# Designing a nanobody against a putative quinol monooxygenase

The chemical problem at this site is to cover hydrophobic side chains without stranding the charged and polar groups beside them. The target, a putative quinol monooxygenase from Litorimonas, presents helices that mix acids, amides and a lysine with leucines, alongside strands and loops. All structures and binding outcomes here come from prediction; none has been measured.

Target sequence: MFMIIGQMTMAKEAMGSYAEDVQSLINDVVKEDGCEYYSLTVQDEEAGLISVTEIWSDEDALNVHLKQPWVQAFNEKYMSHLKSHSLKIYDGDYVRDF

Starting nanobody: QVQLVESGGGLVQSGDSLRLSCTASGRTDSIYIMGWYRQAPGKRRELVADISLTGRTDYADSVKGRFTISRDNTKDTVYLQMNSLKPEDTAVYYCNAYSVSSLLFYWGKGTQVTVSS

Computed backbone of the complex, before any changes:
Amino acid sequence: MFMIIGQMTMAKEAMGSYAEDVQSLINDVVKEDGCEYYSLTVQDEEAGLISVTEIWSDEDALNVHLKQPWVQAFNEKYMSHLKSHSLKIYDGDYVRDF
Amino acid sequence: QVQLVESGGGLVQSGDSLRLSCTASGRTDSIYIMGWYRQAPGKRRELVADISLTGRTDYADSVKGRFTISRDNTKDTVYLQMNSLKPEDTAVYYCNAYSVSSLLFYWGKGTQVTVSS
């Protein structure tokens, strides 16, 4: 499984529209083949801090996702408001429920 | 953030081979995917092949077995070896790259490949 885990920092003035647009994005992403988990969560609105967790069944599923025109359009809309991010990709296997 | 410069396009005959190169500059340490798209007149731009930093490749069905993508991370360069070229392969070929720092795809200006019968 390919897992993307970390945080992004967005400009505070974009956080309202970002939060609304993210809900619409997630509704479409969870329908993609190979999407096991997808979360973009506002962790701290004042700091513009967003927690990111994505789980994809394999790298092919992730790469198809990245190429989606509506994913690219979402990222283009928010690129100028992205201050920084700390996202990592992990390749690992499900072990068990906790 | 990332600039892409293609080379190797040209006019060739059916059955010939051609090798495209694309070199990235700028924030090249952020590049996860490099690849090639093509657009023929009156058609939409379509994926030809791409390669990720992990070495995973993807090919359009129409080019499988004829085209090979490879990547040299020490030179920030992607290559497309095109064998057994057909008139249907005639298009402008665009290099692209996905940056994890901006979460965007970047595009080259394109290079013309023309395959005559």

Numbering runs sequentially along each chain, without an antibody scheme. Every round makes swaps in the template, meaning the best nanobody so far.

## CDR3 and the helical face

Round 1 combines V100I with L104A, and the predicted effect is negative. Ile100 reaches target Leu87 and Ile89 but lacks valine's backbone hydrogen bond to His85. Binder Leu104 lies across target Asn75, Glu76 and Met79, whereas alanine keeps only Met79. New packing elsewhere apparently cannot repay these losses.

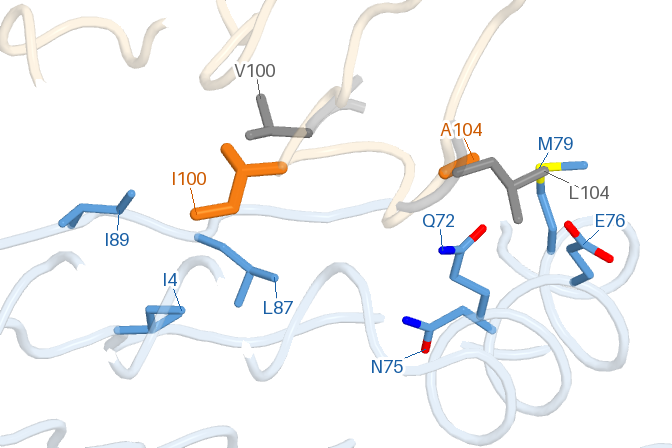
V100I and L104A, with old side chains in gray, new ones in orange and target residues, including Met79 and Leu87, in blue. In every panel, a dashed line is a polar contact in that particular model; only those that persist from model to model count as bonds in the text.

In round 2, I33L with F105Y is expected to hurt. CDR1 residue 33 shifts from target Asn63 to Leu66. Tyr105 gains a hydrogen bond to the backbone of target Leu66 but loses phenylalanine's packing against Lys67. Either swap could be responsible, and the template stays.

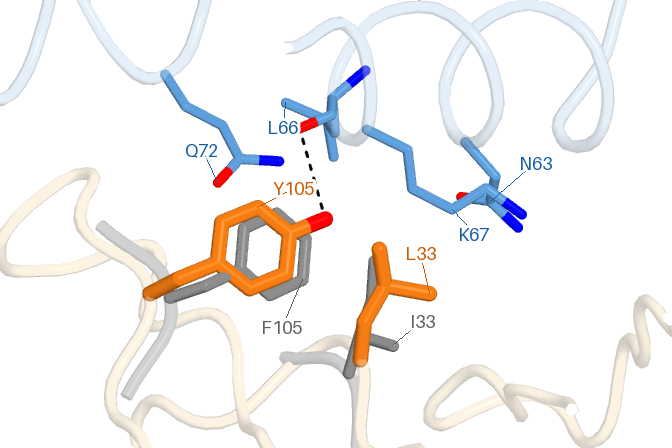
I33L and F105Y near target Asn63, Leu66 and Lys67.

## CDR2 and the acidic patch

Round 3, S52H with S101Q, is computed to be highly unfavorable. In the template, Ser52 hydrogen-bonds to target Glu59, and Ser101 makes a backbone hydrogen bond to target His85. Both replacements are bulkier, but the variant cannot be placed reliably, so crowding is only a guess.

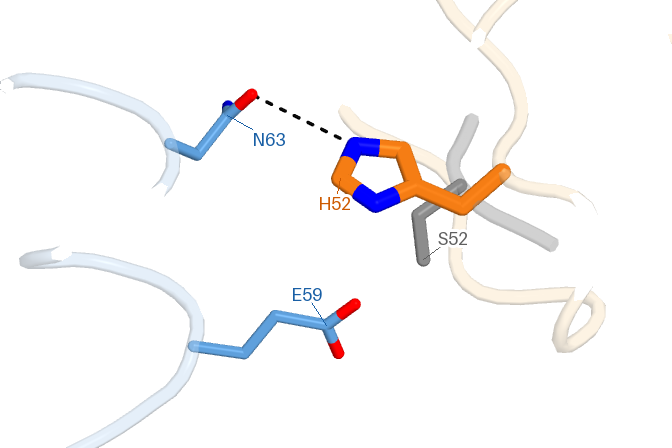
S52H beside target Glu59 and Asn63.

With S52R and S102M, round 4 is predicted to bind much more weakly. Arg52 trades serine's hydrogen bond to target Glu59 for packing and a salt bridge with Asp60. Met102 rests on target Met79, which serine only grazes. However, binder Val100 loses its backbone bond to His85, suggesting that the larger residues disturb the fit.

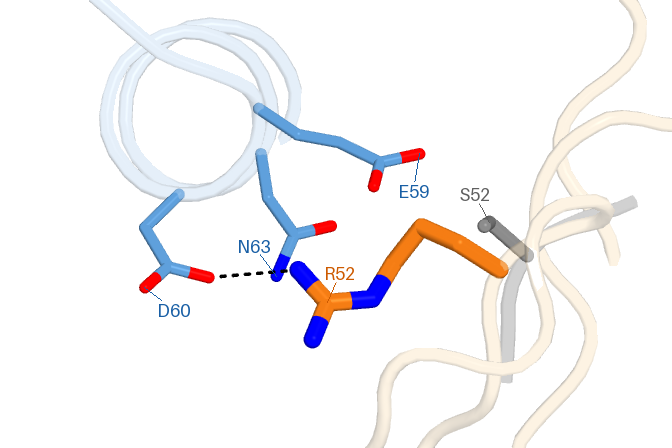
S52R among target Glu59, Asp60 and Asn63.

Round 5 pairs S52H with T54F and is expected to give a weaker binder. Histidine hydrogen-bonds to target Glu59 and Asn63, so it can be accommodated. Phe54 packs against target Phe2, giving up threonine's hydrogen bond to Glu59, and the Val100 backbone bond disappears again. Those polar contacts may be worth more than the added packing.

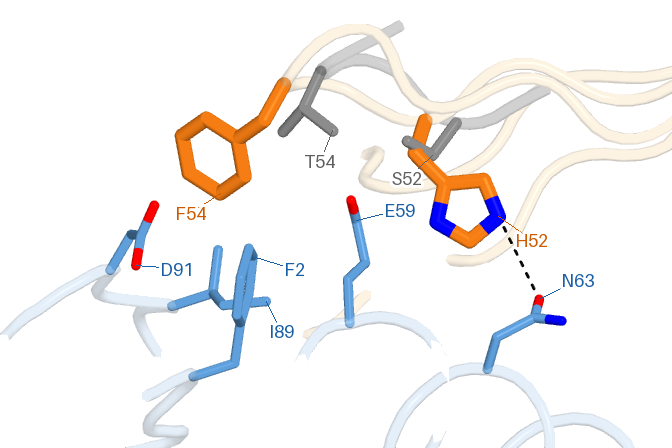
S52H and T54F near target Phe2, Glu59 and Asn63.

## Across the helices

For Y32R with L104P in round 6, the predicted effect is strongly negative. Tyr32 of CDR1 both hydrogen-bonds to target Glu59 and packs against Leu66 and Ile89, a dual role that flexible arginine may fill poorly. Proline could also distort CDR3 where Leu104 meets the target helix. No dependable pose emerges to test either idea.

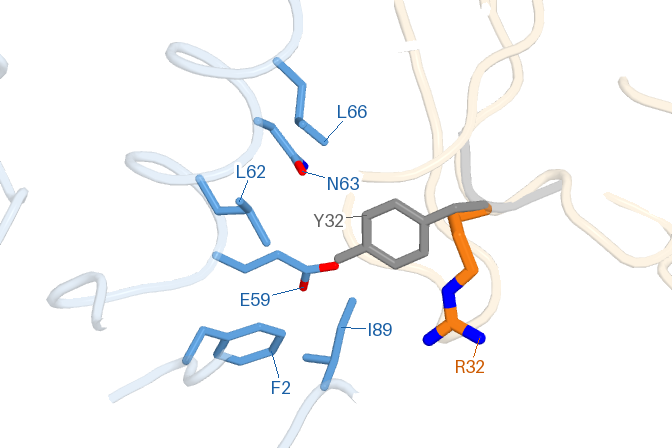
Y32R laid onto the earlier design's pose, near target Glu59, Leu66 and Ile89.

Round 7 brings together D50Q, S102A and L104R, which are expected to hurt badly. Glutamine cannot reproduce Asp50's salt bridge with target Lys67, and arginine puts a charge where Leu104 covers target Met79. Ser102 has little contact to lose. The binding geometry is uncertain, leaving these explanations tentative.

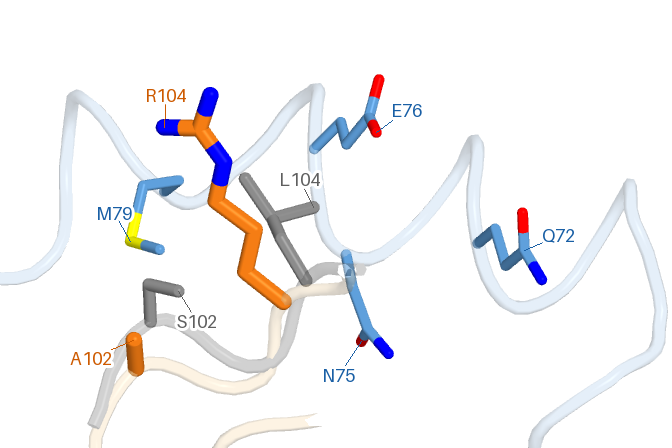
S102A and L104R near target Asn75, Glu76 and Met79.

S52T with F105P, in round 8, is computed to be very unfavorable, and no convincing complex forms. Threonine retains a hydroxyl that could serve target Glu59. Proline is the likelier culprit, since it restricts the backbone and removes the ring lying against target Leu66, Lys67 and Gln72.

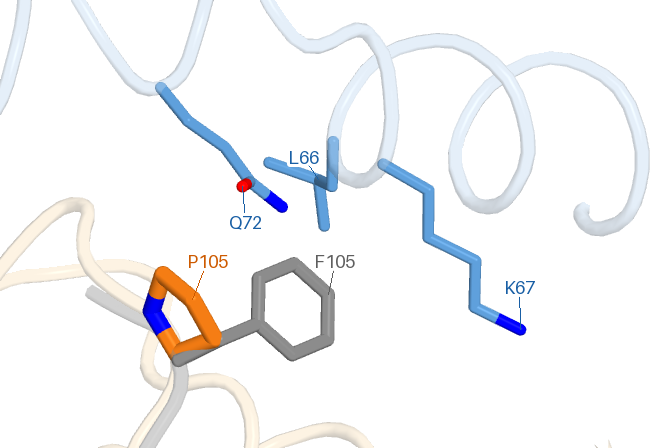
F105P beside target Leu66, Lys67 and Gln72.

Round 9 introduces I33N and R56L and is expected to yield a far weaker binder. Asn33 only brushes target Asn63, where isoleucine packs. Leu56 still touches target Glu59 and Asp60 and removes a positive charge near Lys67, but sacrifices arginine's salt bridge with Asp60. Binder Tyr32 and Leu103 also lose contacts, suggesting a wider loosening. The starting design remains the template.

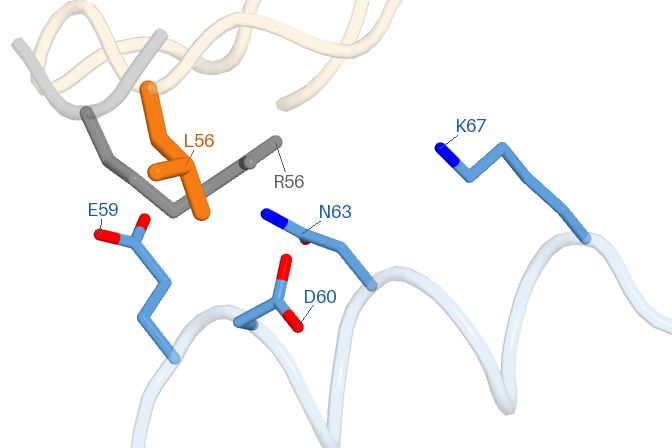
R56L near target Glu59, Asp60 and Lys67.

## The His85 region and the CDR1 contacts

Round 10, S102T with L103F, is predicted to bind more tightly. Thr102, like serine, scarcely meets target Met79. Phe103 keeps leucine's packing and backbone hydrogen bond with target Asn75 while also reaching Met8, Leu82, His85 and Leu87. Filling this largely hydrophobic patch probably explains the gain, although binder Ser101 loses its backbone bond and Tyr32 leaves target Ile89. Both swaps enter the template.

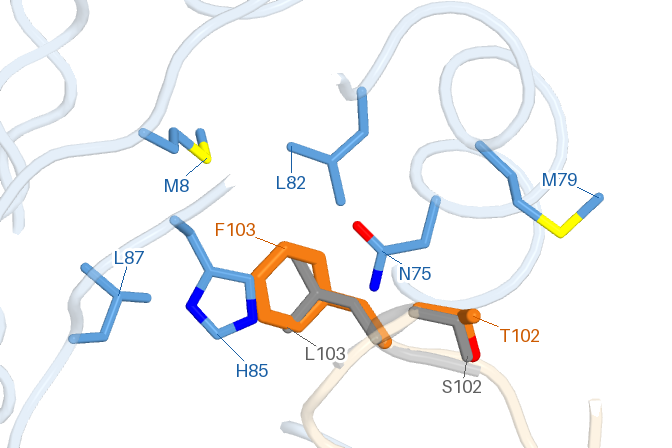
S102T and L103F with target Met8, Met79, Leu82, His85 and Leu87.

The predicted effect of Y32D with R56K in round 11 is sharply negative. Lys56 preserves the salt bridge with target Asp60. Asp32 makes no lasting contact, forfeiting tyrosine's hydrogen bond to target Glu59 and its packing on Leu66. A short acid seems ill suited to an already acidic patch, though lysine may share the blame.

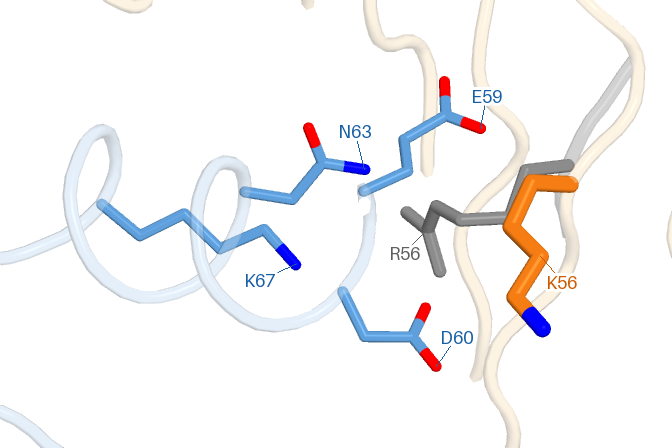
R56K near target Glu59 and Asp60.

In round 12, I33L with S101D is computed to be favorable. Leu33 moves from target Asn63 onto Lys67, while binder Tyr32 picks up packing and a hydrogen bond with Asn63. Asp101 restores the backbone bond to target His85, which serine only skims in this template. Both swaps carry forward. I33L also appears in the unfavorable round 2, so its value may depend on the accompanying residues.

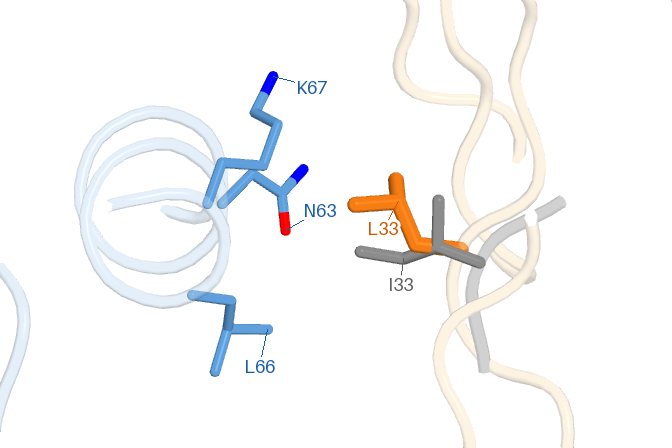
I33L near target Asn63, Leu66 and Lys67.

Round 13 makes D29E, D58Y and V100T, which together are expected to help. Residue 29 has no sustained target contact either way, and Thr100 keeps valine's backbone bond to target His85. Tyr58 gives up aspartate's salt bridge with target Lys67 and hardly touches it, while framework Leu47 now packs against that lysine. These contacts do not clearly explain the gain. All three swaps join the template.

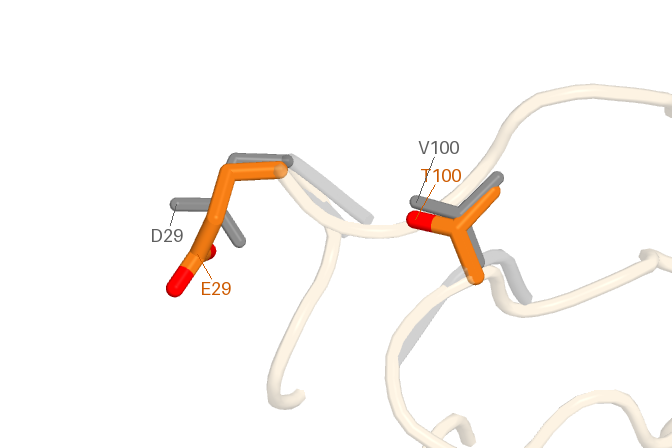
D29E and V100T, with no target residue close enough to be drawn.

## The surface around Leu66

Round 14 combines Y32K, L33Y and R56H, and the variant is predicted to bind far more weakly. It replaces the tyrosine bonded to target Glu59 and Asn63, enlarges the residue against Lys67, and puts a mostly neutral histidine in place of Asp60's salt-bridge partner. Without a trustworthy pose, these effects cannot be separated.

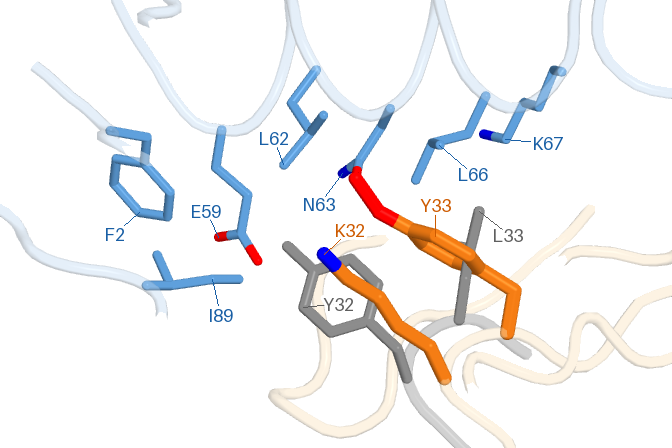
Y32K and L33Y near target Glu59, Asn63, Leu66 and Lys67.

D50S, Y98L and L104I, in round 15, are expected to hurt severely. Serine removes the charge paired with target Lys67, leucine replaces the ring against Leu66, and isoleucine changes the shape facing Met79. Any of these might contribute, as the model finds no reliable placement.

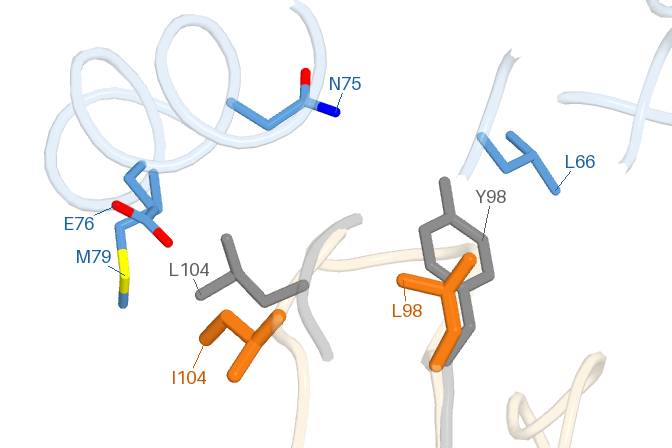
Y98L and L104I laid onto the earlier design's pose, near target Leu66 and Met79.

Round 16, S52T with R56N, is expected to produce a weaker binder. Thr52 keeps the hydrogen bond to target Glu59 and adds packing there, while binder Thr54 loses its own packing on that residue. Asn56 offers target Asp60 a neutral hydrogen bond instead of a salt bridge, a plausible source of the cost.

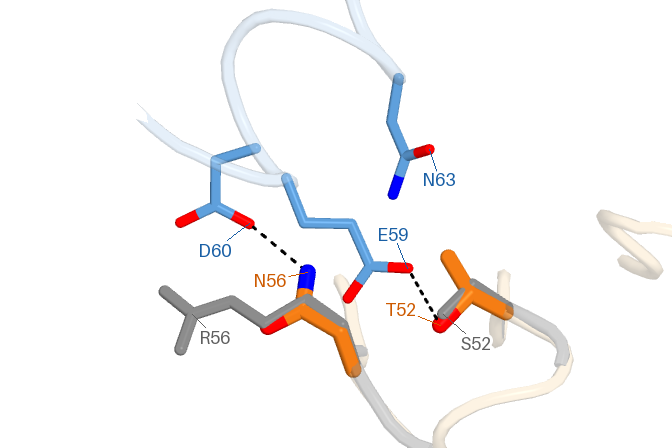
S52T and R56N beside target Glu59, Asp60 and Asn63.

Round 17 applies F103V and F105R, with a strongly negative predicted effect and no well-defined pose. Valine is probably too short to span the target patch from Met8 to Leu87, and arginine replaces the ring on target Leu66 with a positive charge near Lys67. The template is unchanged.

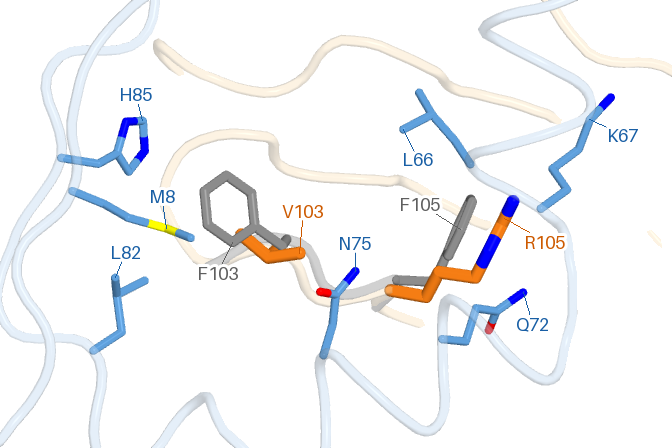
F103V and F105R laid onto the earlier design's pose, near target Met8, Leu66, Lys67 and Leu82.

## What the whole interface asks for

The best design is the template from round 13, carrying D29E, I33L, D58Y, V100T, S101D, S102T and L103F. It is predicted to bind much more tightly than the start, with a confidently modelled interface.

Final nanobody: QVQLVESGGGLVQSGDSLRLSCTASGRTESIYLMGWYRQAPGKRRELVADISLTGRTYYADSVKGRFTISRDNTKDTVYLQMNSLKPEDTAVYYCNAYSTDTFLFYWGKGTQVTVSS

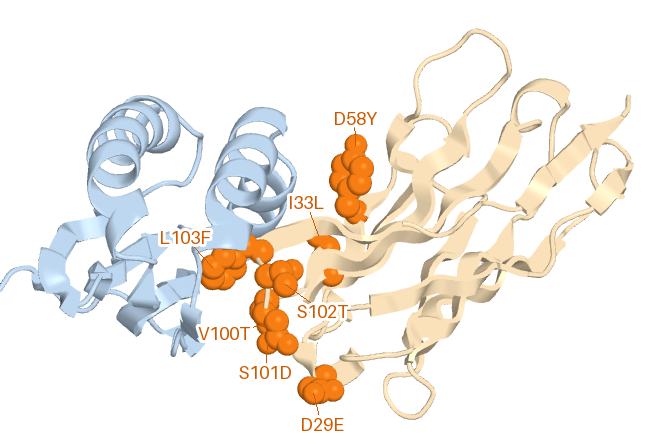
The final complex, with the target in pale blue, the binder in pale orange and side chains that differ from the start as orange spheres.

Because every round changes several residues, preferences at individual positions remain inferences. In CDR3, the predictions favor a large aromatic at 103 for the target patch around Met8, Leu82 and Leu87, leucine at 104 over Met79, and rings at 98 and 105 against Leu66. The backbone should keep its hydrogen bonds to target His85 and Asn75.

On the polar side, they favor binder Tyr32 linking target Glu59, Asn63 and Leu66, with small hydroxyl residues at 52 and 54 for Glu59. Binder Arg56 pairs with target Asp60, while binder Asp50 pairs with Lys67, flanked by leucines at 33 and 47.

The predictions discourage bulk at 52 and 54, charge at 32, proline or arginine at 104 and 105, and neutralizing 50 or 56. Added contacts look most useful when they leave the existing fit largely intact.